Sequence edits in a minibinder against a bAvd-like domain

The target is a bAvd-like domain-containing protein from the Patescibacteria group.

Target sequence: MIDQLIIFQKIYDLYLYTHRMVARFPKAQRFLLSNALLKTNMEMIRLTVIANSKPDRRAEQKKISVNLDLFRVYVRVAKDVGFLSIKKYGVVAEKINEIGRLLNAWMRVSRL

Starting minibinder sequence: MSEEKKEELKEIEEDIKLVTEWIKEAYKEYKKAKEKGSPKAESYKKRLKMDLRYRRFLKAKEKELREQ

The two are predicted to dock like this:
């Protein structure tokens, strides 16, 4: 059984990591991409809490999935423009992948 | 303070009110389930822990925005 508290904890930890990550971005171009990363992550946290307060959570789970995909794109952009090293990109990509696996398992059981 | 920050603060304040109501409900259900020895007590405890952490997060964000 998927433990929804674990998914929340992983997304929350991703937010803390992201907050530290964007603090190291160059100031001249950082605020738009930094905002996108942080707001997307905040929305995932919010949606996870809402999903756990409702009997039918499939709409929220789908929105979390969309936001995770957007977050993945924004992280790739940060790497492509040189704000994030290949090594640090790999670290955050693995965190994204772990959340994705948990979310997919969560969505599978909710369809039942 | 900009109009955008005012709107963001208003949204955060609304979410704090909502999660506070969920905390009250989860706490009541946790207490009932624990008193009855129901296995649902652990589920309500997890919901309560999540809601409390999220409210703490929102309050920290509210403070950050007001200090900008």
């Amino acid at each position: 059984m998927i433990d929804q508290l674990i998914i929340f904890q992983k997304i929350y930890d991703l937010y803390l990591y992201t907050h530290r990550m964007v603090a190291r971005f160059p100031k001249a171009q950082r605020f738009l991409l930094s905002n996108a990363l942080l707001k997307t992550n905040m929305e995932m946290i919010r949606l996870t809490v809402i999903a756990n307060s409702k009997p039918d959570r499939r709409a929220e789970q789908k929105k979390i999935s969309v936001n995770l995909d957007l977050f993945r794109v924004y992280v790739r952009v940060a790497k492509d423009v040189g704000f994030l090293s290949i090594k640090k990109y790999g670290v955050v990509a693995e965190k994204i992948n772990e959340i994705g696996r948990l979310l997919n398992a969560w969505m599978r059981v909710s369809r039942l | 303070m900009s109009e955008e920050k005012k709107e963001e603060l208003k949204e955060i304040e609304e979410d704090i009110k909502l999660v506070t109501e969920w905390i009250k409900e989860a706490y009541k259900e946790y207490k009932k389930a624990k008193e009855k020895g129901s296995p649902k007590a652990e589920s309500y405890k997890k919901r309560l822990k999540m809601d409390l952490r999220y409210r703490r997060f929102l309050k920290a964000k509210e403070k950050e925005l007001r200090e900008q």

All structures and outcomes described here are computed predictions, and none has been checked by experiment.

Trial 1, R47K+D51F, is predicted to bind more tightly than the start and becomes the working design. Binder Asp51 only grazes target Val49, whereas Phe51 rests against Val49, Asn52 and Ser53, plausibly covering a surface that suits a carboxylate poorly. Binder Lys47 gives up the arginine's hydrogen bond to the backbone of target Asn52, but also its close approach to the like-charged target Arg57. The two contributions cannot be separated.

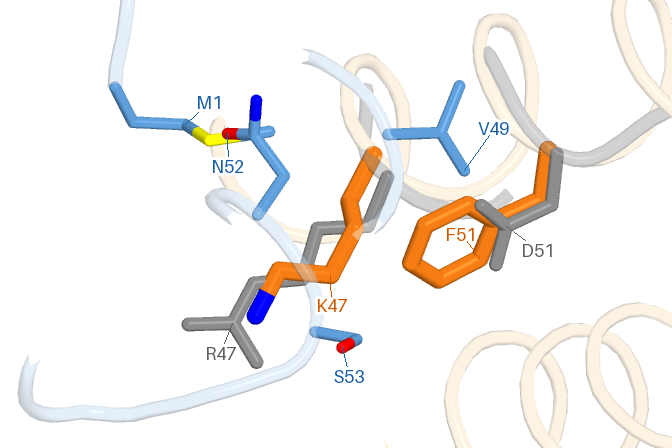
R47K+D51F is shown near target Val49, Asn52 and Ser53, with old side chains gray, new ones orange and target residues blue. Only one of the repeated predictions is pictured each time, with dashes for its possible hydrogen bonds; the description keeps to bonds found in a majority of the models.

Trial 2 adds E21K+R53M, and predicted binding is stronger, so both edits are kept. Binder position 21 has no stable target contact before or after. Binder Arg53 lies against target Phe8 and Tyr12, while Met53 meets only Phe8. An uncharged side chain may suit this aromatic patch, although the charge reversal at position 21 could also matter.

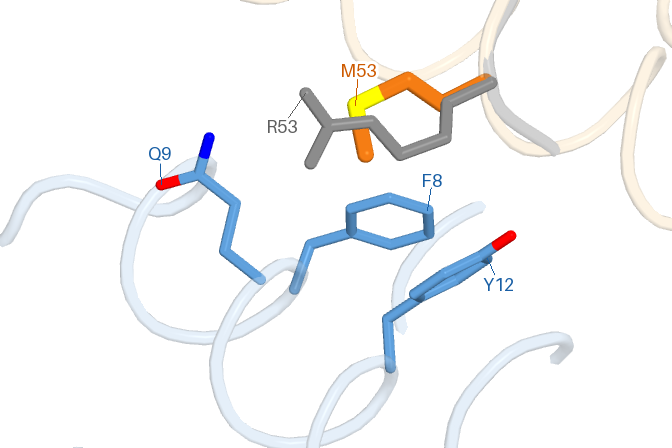
R53M is shown beside target Phe8, Gln9 and Tyr12.

In trial 3, K47E+K49F+F57L is far less likely to bind, by the model. The variant cannot be placed reliably, so its contacts are unknown. In the working design, binder Lys47 and Lys49 are peripheral, while Phe57 sits against target Tyr12, Tyr15 and Met42. Loss of that ring is a plausible cause, though not an isolated one.

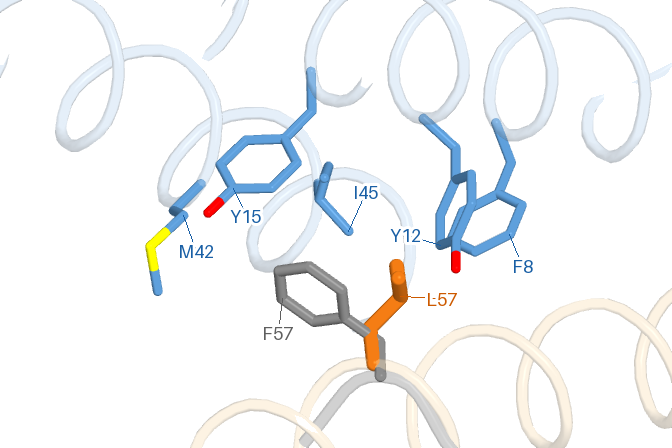
F57L is overlaid on the working design's pose, with target Tyr12, Tyr15, Met42 and Ile45.

Trial 4, F51Y+E64M, is predicted to bind worse. Binder Tyr51 keeps target Val49 but loses Asn52 and Ser53, and neighbouring binder Met50 loses target Gln4 and Leu5. Binder position 64 only brushes target His19 with either side chain. This suggests that the added hydroxyl at position 51 disturbs the local fit.

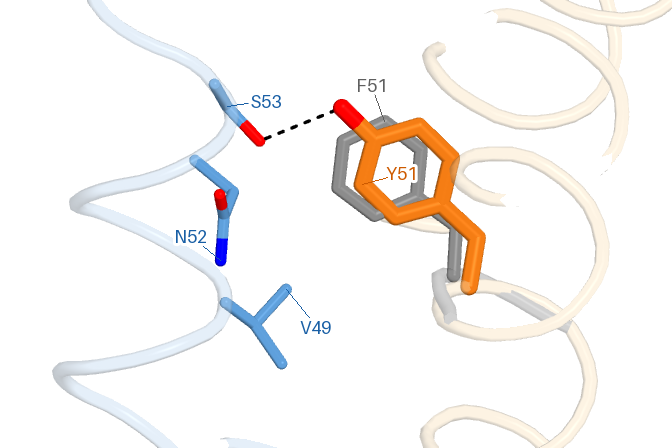
F51Y is shown with target Val49, Asn52 and Ser53.

With K46F+Y54A in trial 5, predicted binding is much weaker, and no dependable complex emerges. The edits remove binder Lys46, which forms a salt bridge with target Asp3 and touches Leu5, and the ring of binder Tyr54, which spans target Phe8, Ile45, Arg46 and Val49. Losing either the charge pair or this central packing could account for the result.

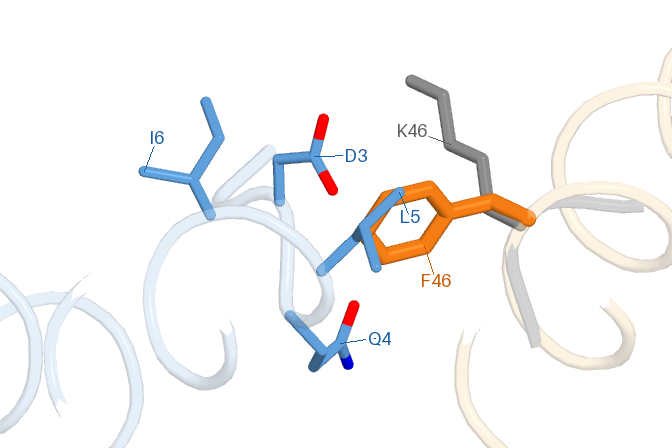
K46F is overlaid on the working design's pose, near target Asp3, Gln4, Leu5 and Ile6.

Trial 6, K46A+F57A, is predicted to bind more weakly. Binder Ala46 cannot pair with target Asp3, and binder Ala57 scarcely reaches target Tyr12 and Met42. Binder Met53 gains target Tyr12, but binder Met50 loses target Gln4 and Leu5, and binder Phe51 loses target Ser53. Shortening both side chains appears to loosen the helix's fit between them.

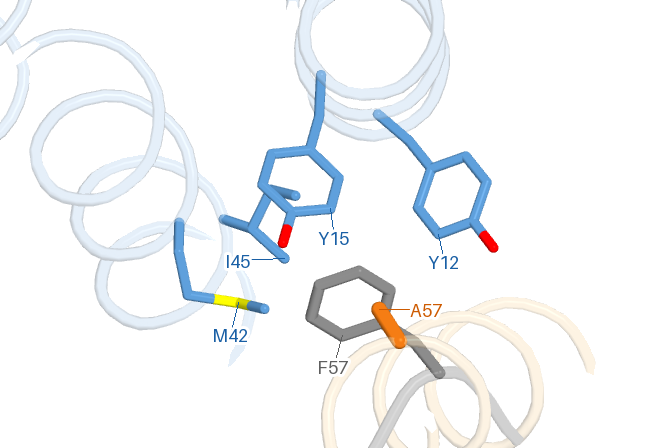
F57A is shown facing target Tyr12, Tyr15, Met42 and Ile45.

Trial 7 introduces F51L+F57M, which is predicted to bind far worse. Binder Leu51 makes only marginal contact with target Val49, and binder Met57 meets target Tyr15 and Ile45 but not Tyr12 or Met42. Binder Met53 picks up target Tyr12, while binder Trp22, Lys46 and Met50 lose packing with target Ile50, Asp3 and Gln4, respectively. Nonpolar chains seem unable to stand in for the two flat rings.

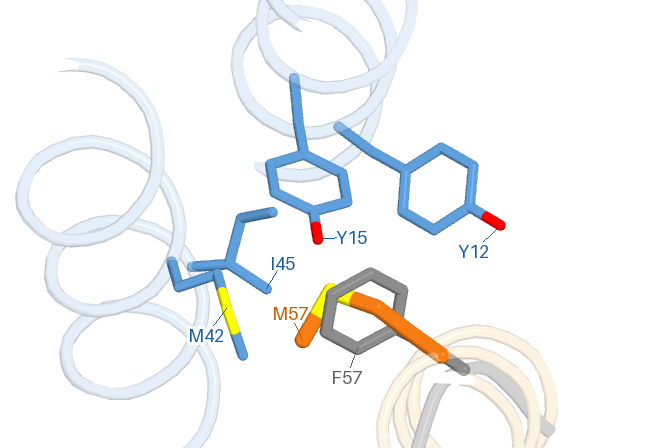
F57M is shown among target Tyr12, Tyr15, Met42 and Ile45.

In trial 8, F51Y+M53F+F57N is much less likely to bind, by the model, and its placement is uncertain. The variant repeats the hydroxyl at binder position 51, enlarges the residue facing target Phe8, and substitutes a small polar amide for the ring that covers target Tyr12, Tyr15 and Met42. Any of these could contribute.

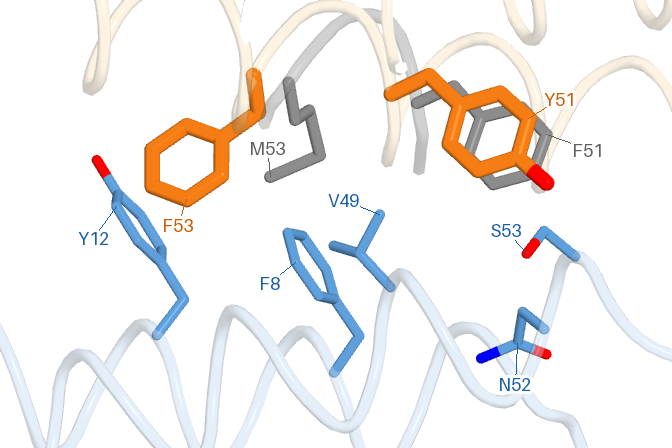
F51Y+M53F is shown with target Phe8, Tyr12, Val49, Asn52 and Ser53.

Trial 9, K49L+Y54F, is predicted to bind much more weakly. Binder position 49 stays at the fringe, near target Leu5. Binder Phe54 retains target Ile45, Arg46 and Val49 but loses Phe8. So modest a change in contacts does not explain so large a drop, and either the tyrosine hydroxyl or the lysine charge may matter more than is apparent.

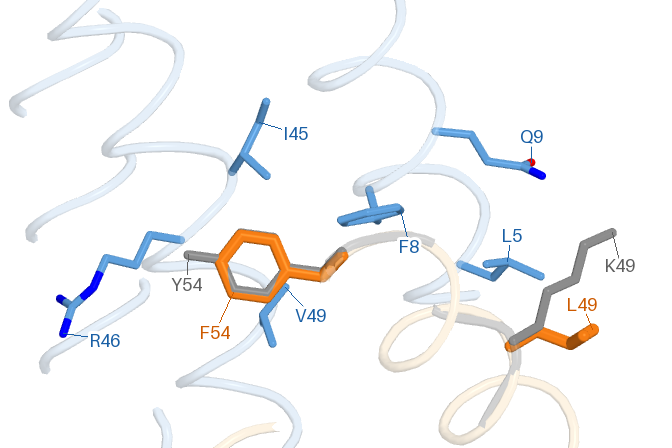
K49L+Y54F is shown with target Leu5, Phe8, Ile45, Arg46 and Val49.

For F51Q+F57M in trial 10, predicted binding is weaker. Binder Gln51 trades the ring's packing for a hydrogen bond to target Ser53, and binder Met57 touches target Tyr12, Tyr15, Met42 and Ile45. Binder Met53 gains target Tyr12, while binder Trp22 and Tyr54 lose target Ser53 and Phe8, respectively. The penalty is smaller than in trial 7, which differs only by leucine at position 51, suggesting that this partly polar site needs more than hydrophobicity.

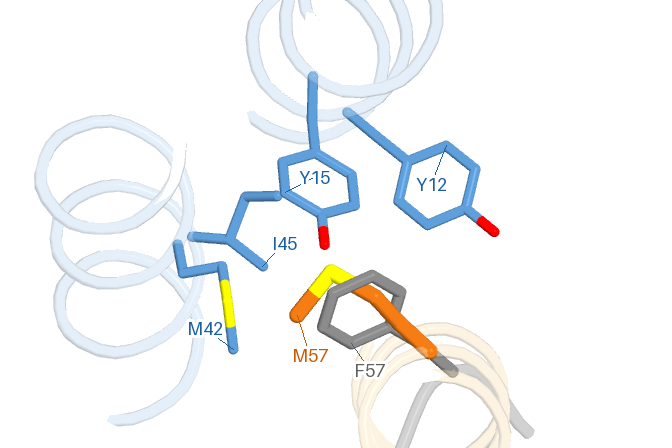
F57M is shown next to target Tyr12, Tyr15, Met42 and Ile45.

Trial 11, W22R+K47G+M50L, is predicted to bind far worse, with no trustworthy arrangement of the chains. A charged residue replaces binder Trp22, which covers target Val49, Ile50 and Ser53. Branched leucine replaces the flexible binder Met50, which fits among target Gln4, Leu5, Phe8, Val49 and Asn52. Glycine may also destabilize the binder's second helix, so the cause remains open.

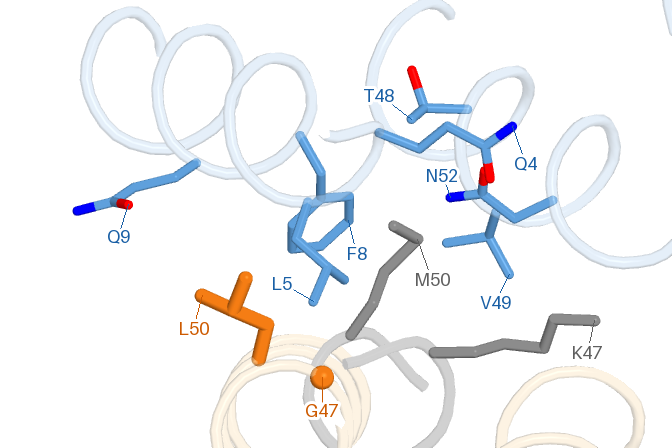
K47G+M50L is shown with target Gln4, Leu5, Phe8, Val49 and Asn52.

In trial 12, D15S+F57E makes predicted binding much weaker. The new contacts cannot be assigned, but serine lacks the charge that pairs binder Asp15 with target Arg46. Glutamate at binder position 57 would also bring a carboxylate to the largely nonpolar patch of target Tyr12, Tyr15 and Met42, where burying it is probably costly.

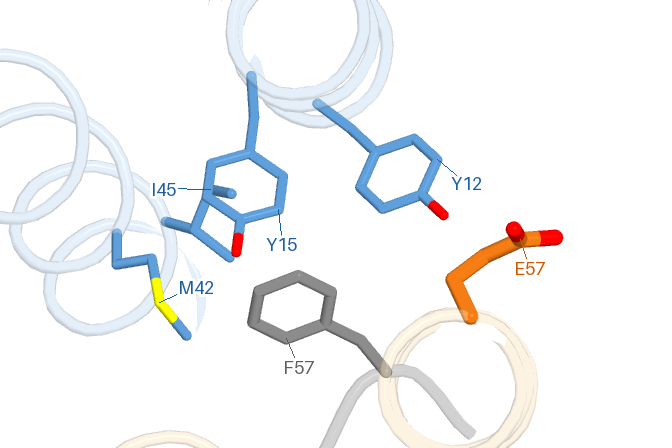
F57E is shown with target Tyr12, Tyr15, Met42 and Ile45.

Trial 13, F57R+K61M, is far less likely to bind, by the model, and again yields no reliable complex. Binder Phe57 and Lys61 both contact target Met42 in the working design. Together with trial 12, this suggests that position 57 tolerates neither charge, although each comes with a second edit.

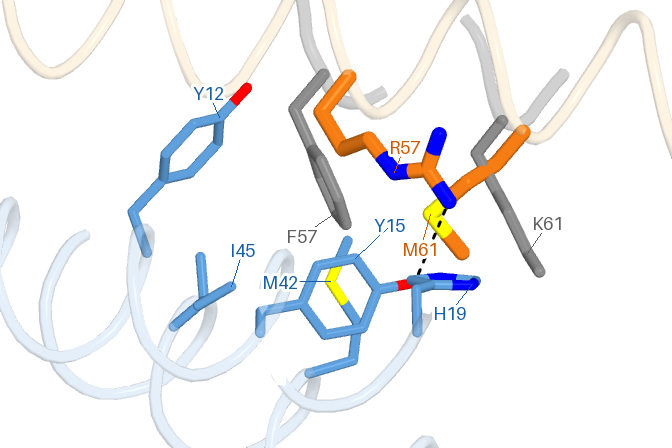
F57R+K61M is shown near target Tyr12, Tyr15, His19 and Met42.

Trial 14 makes the edits F57Y+E64D and is predicted to bind worse. Binder Tyr57 keeps target Tyr12 and Tyr15 but exchanges Met42 for Ile45. Binder Lys61 also loses target Met42, and the shorter binder Asp64 no longer brushes target His19. A new contact between binder Lys49 and target Leu5 does not compensate, and uncovering Met42 may be the main cost.

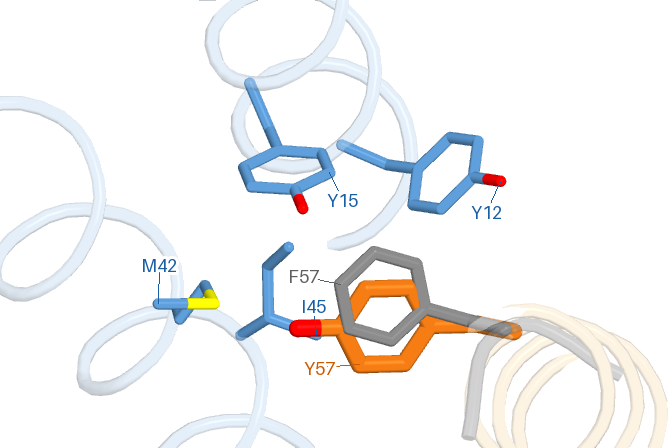
F57Y is shown beside target Tyr12, Tyr15, Met42 and Ile45.

Trial 15, E8F+W22F+G37N, is predicted to bind better and becomes the working design. Binder Glu8 has no lasting target contact, whereas phenylalanine there reaches target Met42. Binder Phe22 keeps target Val49 and Ser53 but gives up Ile50, and binder loop position 37 stays out of contact. Binder Lys47 now approaches the like-charged target Arg57. Added nonpolar cover on Met42 is a reasonable explanation, though no edit is tested alone.

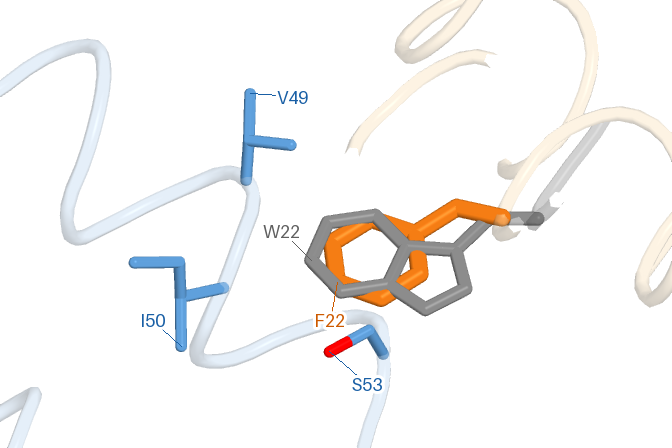
W22F is shown with target Val49, Ile50 and Ser53.

With D15Y+F22N in trial 16, predicted binding is far weaker, and the binder's position is unresolved. The edits remove binder Asp15's salt bridge to target Arg46 and the ring that covers target Val49 and Ser53. Both belong to the binder's first helix, which probably loses much of its hold.

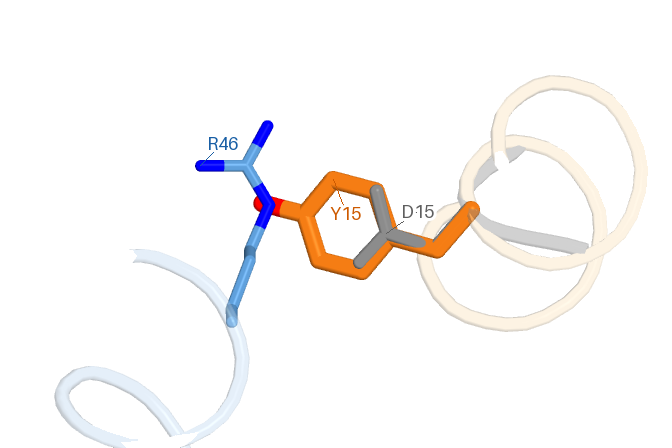
D15Y is overlaid on the working design's pose, beside target Arg46.

The best design overall is that of trial 15. It carries E8F+E21K+W22F+G37N+R47K+D51F+R53M and is predicted to bind far more tightly than the start, with a confidently modelled interface.

Final sequence: MSEEKKEFLKEIEEDIKLVTKFIKEAYKEYKKAKEKNSPKAESYKKKLKMFLMYRRFLKAKEKELREQ

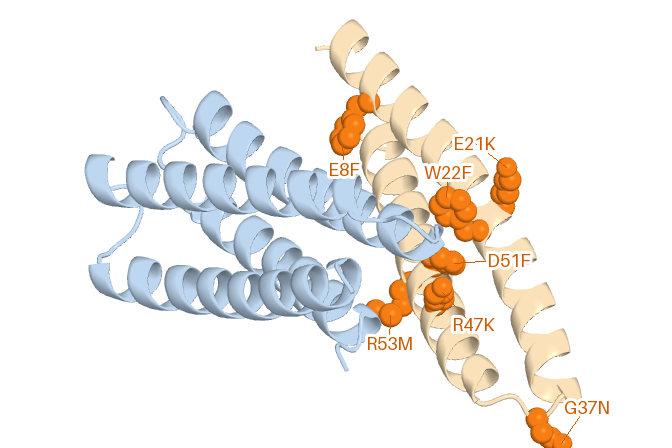
The final complex is shown with the target pale blue, the binder pale orange and side chains that differ from the start as orange spheres.

The predictions favor a binder that presents an aromatic and methionine-rich helical face to this target. At its centre, binder Met50 and Tyr54 both engage target Phe8 and Val49, and binder Met53 adds to the cover on Phe8. Binder Phe51 and an aromatic ring at position 22 lie over target Val49 and Ser53. Binder Phe57 fills the patch formed by target Tyr12, Tyr15, Met42 and Ile45, with the binder's own Phe8 also reaching Met42. Two salt bridges flank this core, from binder Asp15 to target Arg46 and from binder Lys46 to target Asp3.

The predictions disfavor variants that remove either salt bridge, replace binder Met50 or Tyr54, or put a polar side chain at binder position 22. At binder positions 51 and 57 they favor phenylalanine over every alternative tried, including tyrosine. Because all edits come in groups, these preferences are inferences, best supported at those two repeatedly varied positions.